# Interface mutations in a minibinder against a Thermoprotei CBS domain protein

The starting design was a 74-residue helical minibinder that lay against a largely helical surface of a CBS domain-containing protein from Thermoprotei.

Target: MGLEEGYDDVLVRDIMSSPPITTLPMTSVKEAAKIMLENRVGSLIVVNERNTLLGILTKTDIIREVVAKGLDPESVRVGDIMTRNPYYVYTDDSVERAASLMGEHNIGHLPVLDPETEKPVGIVTKTDIVKLAPNYINVIYSLKQEIDRRERLKRIRK

Starting design: SSEEEEEEELSEEELRKTIDEVIELLREYRETGDEEIAEKIIYLLVKFSKKQLPEVIFALFASGGIKTLQKVIQ

A model of the two together, with the target as the first chain:
């Protein structure tokens, strides 16, 4: 998925994690935290029994709404603290659109829906997008080193 | 070389300001093709430390400037 000739847009489906890790609103926050740890994810997509998107729960939500408030994670349900009606993207949206939503709303995780069914089929994160960065970073760093070299040479020759 | 000589980092305030300036210059370059603007963009890009560049690149994806960036740095 490159920056090579013929590239139009990198699509969300090209970088998303699939299948999504989901939970239900009635799940306790303690159990949700275990699911996050077991699956090595920082968020869960919250769905109803028909797999319809209801919300998203992040580690930050748990810290803010449970830990920082001194609440018992066994007694708090996902539905009590989740972000309802979250922003989302479709599989065929561009990575730039996903990054724009994340930046505009200061969010790091977006559910990814199938445009035909409107059901969650993945999740895309800021980290997924940053992983596209290495080629740009390497080129910029090489430019920096060349400019710094030329500026040292100008000082010597002056 | 020591860590002190490797890279000087922009402050958090300077980082955000410089990112915004790069974004605006990328928009101008896309509209004009002015190579003097491209040179200004490169000058700003090289101010970022290696540790700061991932956040810069994410911001350029978010602003819609990443394709234009690729043209500038080729």
């Amino acid at each position: 998925m490159g920056l090579e000739e013929g590239y139009d847009d990198v699509l969300v489906r090209d970088i998303m994690s699939s299948p999504p890790i989901t939970t239900l609103p009635m799940t306790s926050v303690k159990e949700a935290a275990k699911i996050m740890l077991e699956n090595r994810v920082g968020s869960l997509i919250v769905v109803n029994e028909r797999n319809t998107l209801l919300g998203i729960l992040t580690k930050t939500d748990i810290i803010r709404e449970v830990v920082a408030k001194g609440l018992d994670p066994e007694s708090v349900r996902v539905g009590d603290i989740m972000t309802r009606n979250p922003y989302y993207v479709y599989t065929d949206d561009s990575v730039e659109r996903a990054a724009s939503l994340m930046g505009e709303h200061n969010i790091g995780h977006l559910p990814v829906l199938d445009p035909e069914t409107e059901k969650p089929v993945g999740i895309v994160t800021k980290t997924d997008i940053v992983k596209l960065a290495p080629n740009y970073i390497n080129v910029i760093y090489s430019l920096k080193q060349e400019i710094d070299r030329r500026e040292r040479l100008k000082r010597i020759r002056k | 070389s020591s860590e002190e000589e490797e890279e000087e980092e922009l402050s958090e305030e300077e980082l955000r300001k410089t990112i915004d300036e790069v974004i605006e210059l990328l928009r101008e370059y896309r509209e004009t093709g002015d190579e003097e603007i491209a040179e200004k963009i490169i000058y700003l890009l090289v101010k970022f430390s290696k540790k700061q560049l991932p956040e810069v690149i994410f911001a350029l994806f978010a602003s819609g400037g990443i394709k234009t960036l690729q043209k500038v740095i080729q």

Binder helix 3 supplied the core of the interface, with L53, I57, F58 and F61 covering mostly hydrophobic target residues. Helix 2 met target I140, K144 and I147, while helix 4 lay along target Y136, V139 and L143 and reached the acidic N-terminal loop. All structures and binding effects described here were predicted, and none was measured.

Each variant was made from, and compared with, the best design up to that point, termed the baseline. Mutations always refer to the binder.

## 1. K50R/Q70R

K50R/Q70R outperformed the starting design in silico and became the baseline. Binder R50 kept the lysine's contact with target Y141, added I137 and hydrogen-bonded to N138, as suits a long side chain with a hydrogen-donating tip. Binder position 70 moved from target Y136 to Y7. The contributions of the two mutations could not be separated.

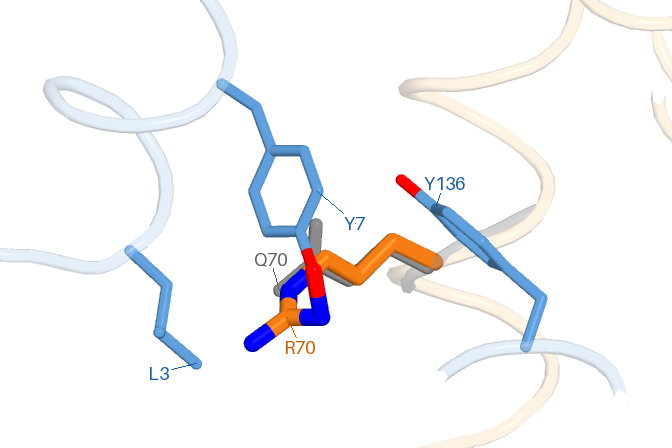
Q70R, with the old side chain in gray, the new one in orange and target L3, Y7 and Y136 in blue. These views use one predicted model apiece and draw its polar contacts as dashes; the text counts only contacts that most of the models share.

## 2. A62T

Computed binding went down with A62T. Threonine touched target A99 just as alanine had, and binder V46 gained a backbone hydrogen bond to target K144, so the contacts did not explain the decline. A β-branched residue may have suited this helical position less well.

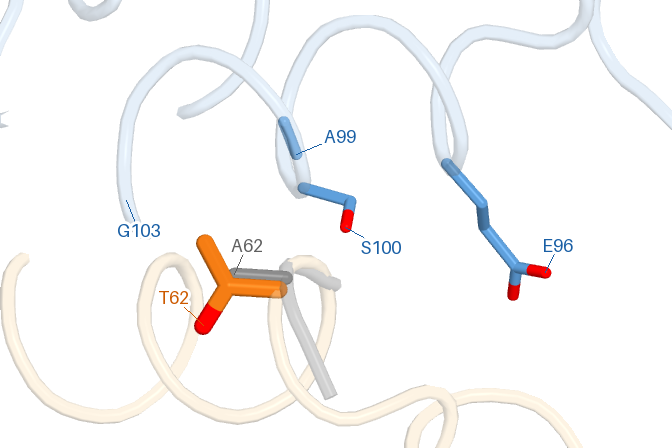
A62T beside target E96, A99, S100 and G103.

## 3. I73L

I73L left computed binding essentially unchanged and was not adopted. Leucine stayed on target V139 and exchanged L143 for I140, apparently an even hydrophobic trade. Elsewhere, binder V46 gained a backbone hydrogen bond to target K144, while binder F58 lost target V130.

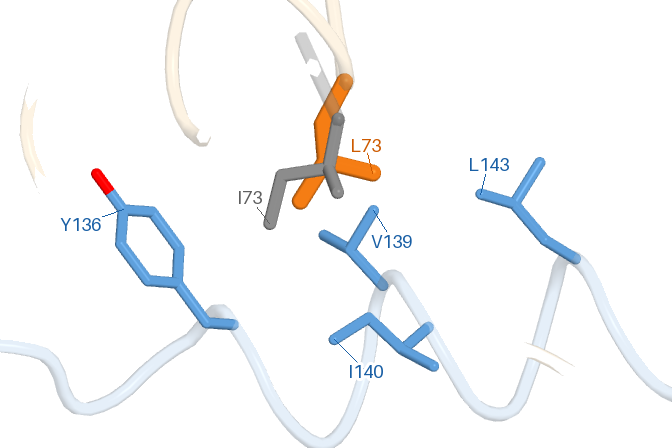
I73L with target Y136, V139, I140 and L143.

## 4. V46E/F48W

V46E/F48W was a far poorer predicted binder. Binder V46 had rested against target K144 and I147, whereas the binder's loop residue F48 only grazed K144. The variant could not be placed reliably on the target. A charge beside target I147 or the bulk of tryptophan could have been responsible.

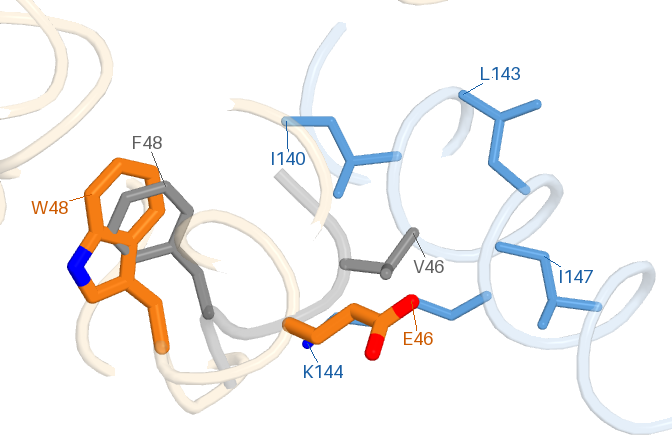
V46E/F48W near target I140, L143, K144 and I147.

## 5. L53V/I57N

L53V/I57N underperformed severely in silico, and its binding mode was uncertain. In the baseline, binder L53 had covered target I137 and I140, and binder I57 had covered target A133 and Y136. Shortening one side chain and making the other polar probably disrupted this continuous hydrophobic patch, although neither mutation was tested alone.

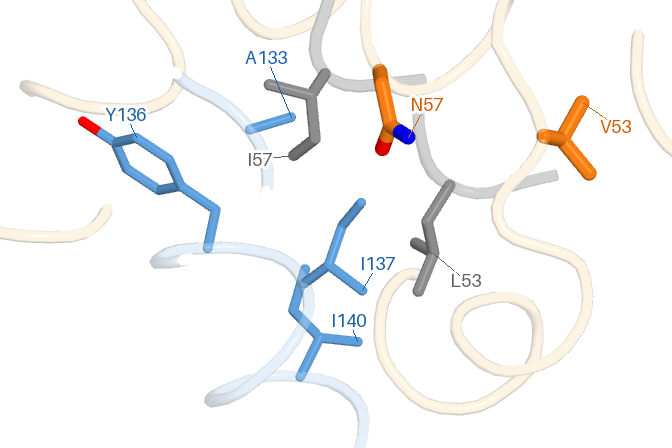
L53V/I57N laid onto the earlier design's pose, with target A133, Y136, I137 and I140.

## 6. L53Y

With L53Y, computed binding fell. Tyrosine retained target I137 but lost I140, and neighboring contacts rearranged: binder P54 shifted from target I137 to V130, which binder F58 left, and binder I42 replaced V46 against target I147. Binder E39 also came close to the like-charged target E151. The larger ring appeared to fit only by displacing the surrounding interface.

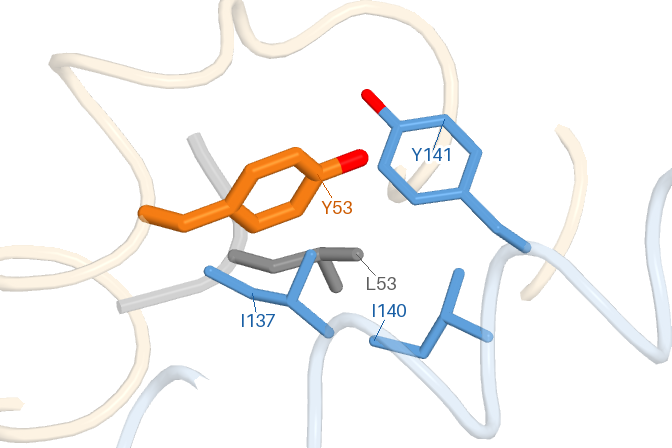
L53Y alongside target I137, I140 and Y141.

## 7. R50V/F58L

Computed binding dropped sharply for R50V/F58L, and no dependable pose emerged. Binder F58 had been seated among target A99, M102, K126, I129 and V130, a site that leucine would probably fill less completely. Valine, in turn, could not reproduce the side-chain hydrogen bond from binder R50 to target N138. Either loss, or both, may have mattered.

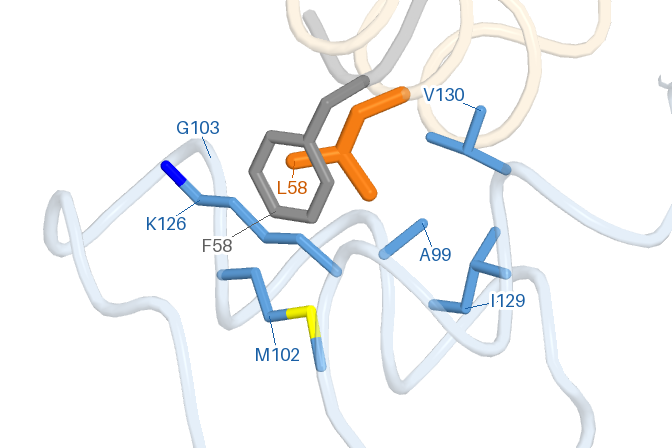
F58L among target A99, M102, G103, K126, I129 and V130.

## 8. R70V

R70V underperformed the baseline in silico. Arginine had reached target Y7, but valine made no consistent contact with the target, and binder I66 lost its contact with target E96. Valine was probably too short to span the distance to the target's N-terminal loop.

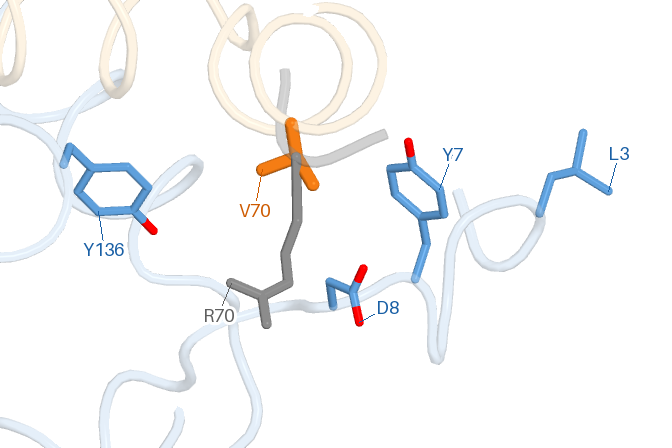
R70V with target L3, Y7, D8 and Y136.

## 9. F61A

F61A gave a poorer predicted binder. The phenylalanine had lain against target V95, I129, L132 and Y136, whereas alanine only brushed E96, A99 and I129. Binder F58 also lost target V130. Removing the ring likely left this part of the interface underfilled.

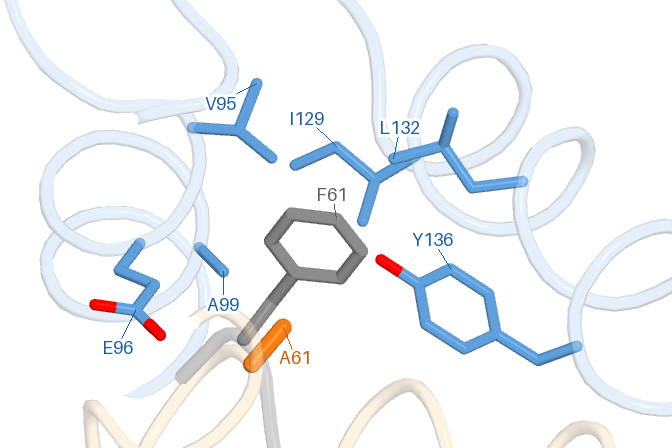
F61A amid target V95, E96, A99, I129, L132 and Y136.

## 10. R70Y

R70Y lowered computed binding. Tyrosine gave up the arginine's contact with target Y7 and made only glancing contact with Y136, while binder K71 picked up target E4. Together with R70V, this suggested that a flexible, positive side chain suited the nearby acidic loop better than an uncharged one, whether small or large.

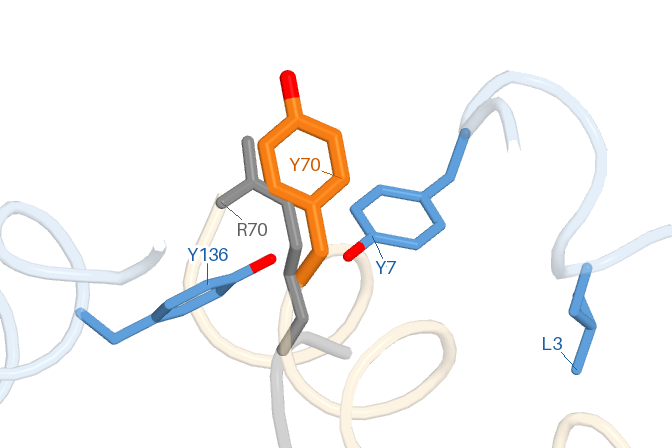
R70Y near target L3, Y7 and Y136.

## 11. F61R

Computed binding went up with F61R, which was carried forward. Arginine kept target L132, traded V95, I129 and Y136 for E96 and A99, and formed a salt bridge with E96. Binder R70 also gained a salt bridge to target D8. Unlike alanine, arginine could plausibly preserve some packing through its aliphatic stem while pairing its charge with the acidic rim of the site.

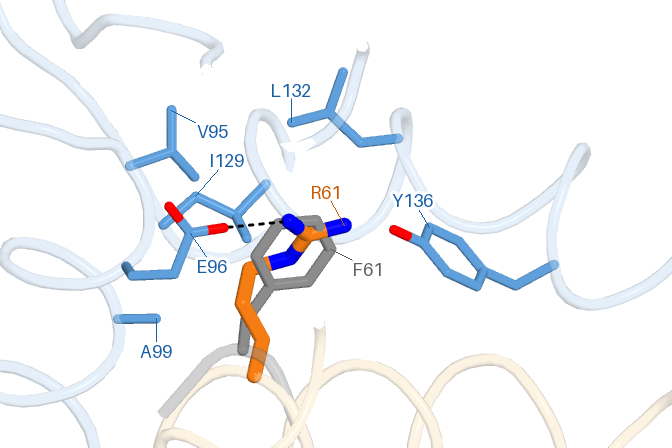
F61R with target V95, E96, A99, I129, L132 and Y136.

## 12. I73L

On the baseline containing R61, I73L produced a better predicted binder and was retained. Leucine kept target V139 and I140 and exchanged L143 for L3. Binder R61 gained a salt bridge to target D8, binder R70 gained target Y136, and binder K67 lost its contact with D8. Because the same mutation had been neutral in variant 3, its benefit probably depended on R61, with both residues now engaging the target's N-terminal loop.

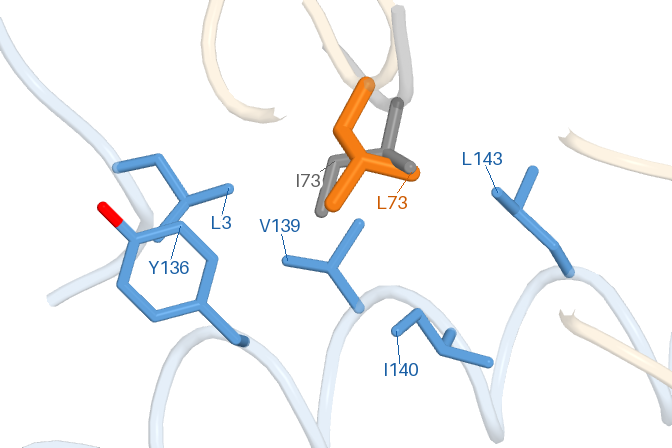
I73L beside target L3, Y136, V139, I140 and L143.

## 13. D20K/R61F

D20K/R61F underperformed by a wide margin in silico. The restored phenylalanine contacted target V95, I129 and L132, but the salt bridges to target D8 and E96 disappeared, and binder L73 lost target L3. Binder position 20 formed no lasting target contact as either residue. This pattern and variant 11 pointed to the reversion, although an indirect effect of D20K could not be excluded.

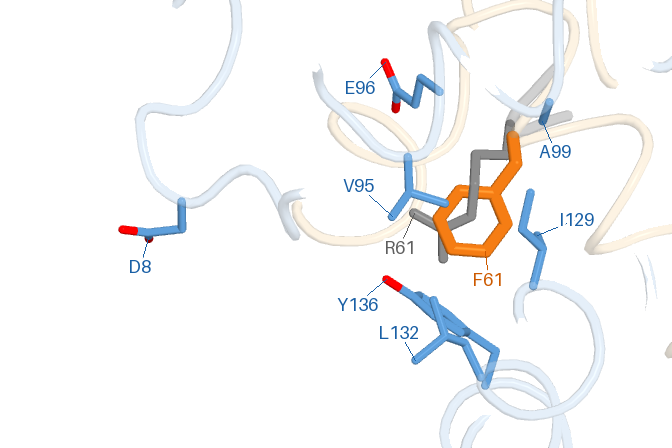
R61F among target D8, V95, E96, A99, I129, L132 and Y136.

## 14. L53Y

Repeated on the updated baseline, L53Y yielded a much poorer predicted binder. Leucine had again bridged target I137 and I140, and the tyrosine variant had no trustworthy placement from which to read new contacts. As in variant 6, a bulky ring with a polar tip seemed ill suited to this aliphatic surface.

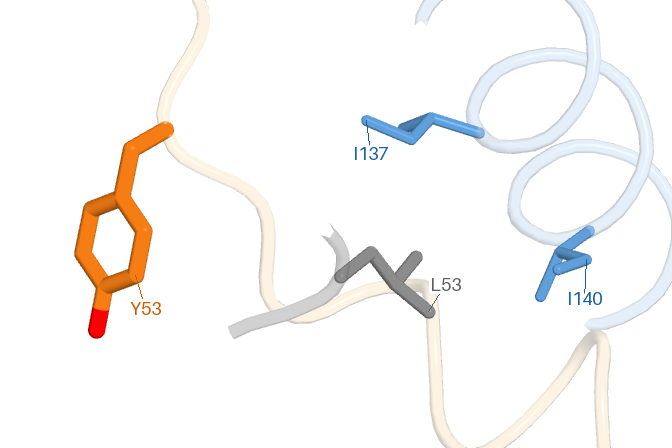
L53Y superimposed on the earlier design's pose, with target I137 and I140.

## 15. V46L

V46L reduced computed binding. Valine had contacted target L143, K144 and I147, of which leucine kept only K144, and binder R70 lost target Y136. Since both side chains are hydrophobic, the preference probably reflected the compact shape of valine.

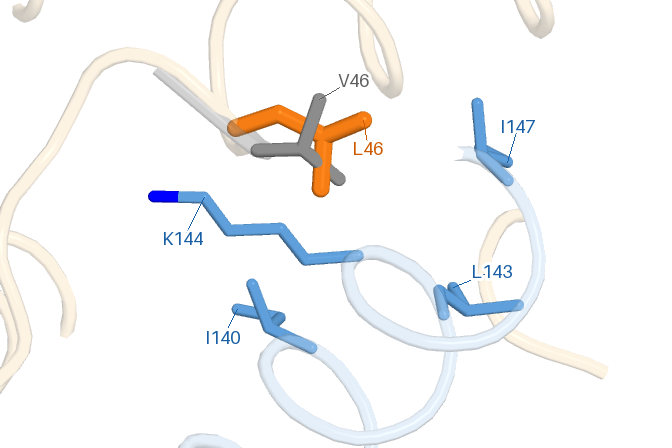
V46L next to target I140, L143, K144 and I147.

## 16. L69F/Q74H

For L69F/Q74H, computed binding fell steeply, and the complex could not be modelled with confidence. Binder L69 had leaned on target Y136, and binder Q74 had hydrogen-bonded to the backbone of target L3. Phenylalanine may have crowded the tyrosine, or histidine may have failed to keep the hydrogen bond, but the paired mutations left the cause unresolved.

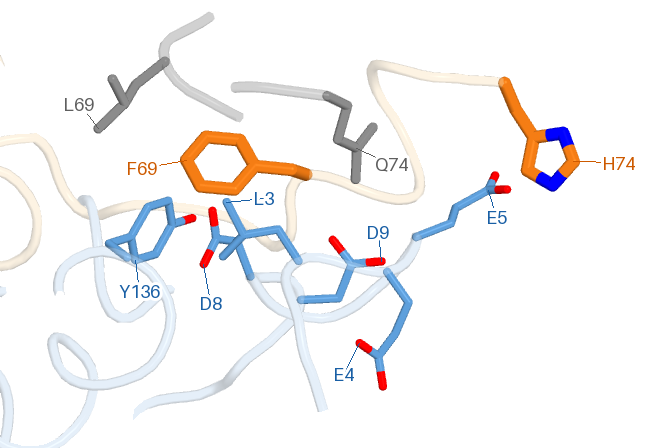
L69F/Q74H laid onto the earlier design's pose, with target L3, E4, E5, D8, D9 and Y136.

## 17. Y43K

Y43K performed about as well as the baseline in silico and was not kept. Neither tyrosine nor lysine engaged the target persistently at this helix 2 position, which probably explained the tolerance for so different a side chain.

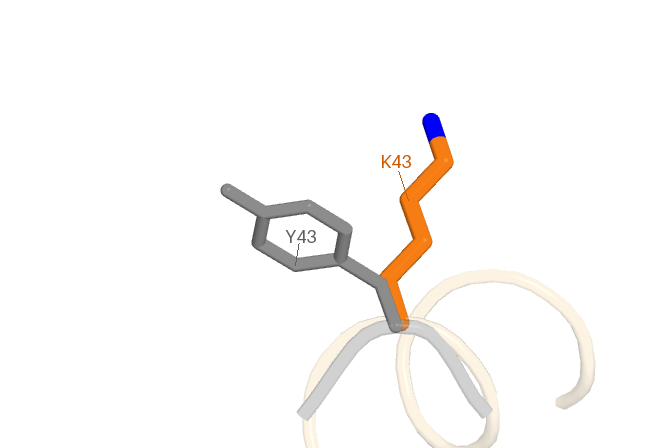
Y43K, with no target residue near enough to be drawn.

## The final design and what the target favored

The best design was variant 12, which carried K50R/F61R/Q70R/I73L. It was a far better predicted binder than the starting design, and its interface was modelled with confidence.

Final design: SSEEEEEEELSEEELRKTIDEVIELLREYRETGDEEIAEKIIYLLVKFSRKQLPEVIFALRASGGIKTLRKVLQ

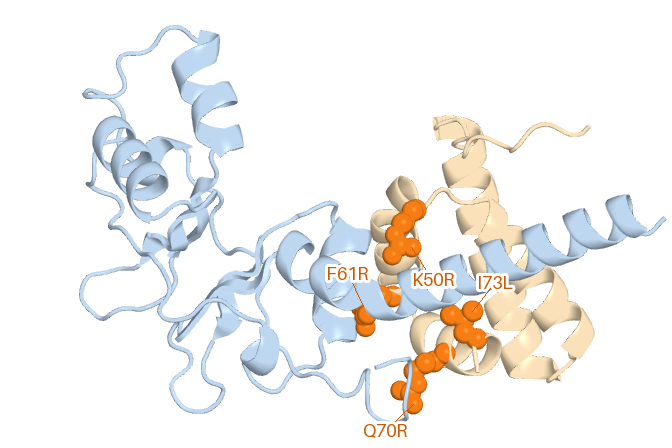
The whole final complex, with the target in pale blue, the binder in pale orange and side chains that differ from the start as orange spheres.

The predictions favored a closely fitted hydrophobic core: binder L53 and I57 against target A133, Y136, I137 and I140, and an aromatic binder F58 in the site lined by target A99, M102, I129 and V130. Compact side chains were preferred at binder V46 and A62. Binder L69 rested on target Y136, and leucine at binder position 73 helped once R61 was present.

Around this core, the predictions favored arginines. Binder R61 paired with target D8 and E96, and binder R70 reached the target's N-terminal loop, where binder Q74 also held the backbone of L3. Binder R50 hydrogen-bonded to target N138, although its contribution was never isolated.

The single changes to avoid on the binder were tyrosine at 53, leucine at 46, threonine at 62, alanine at 61, and valine or tyrosine at 70. Paired mutations that introduced charge at 46, polarity at 57, a smaller residue at 58 or a larger one at 69 brought large predicted losses, which could not be assigned to those positions alone.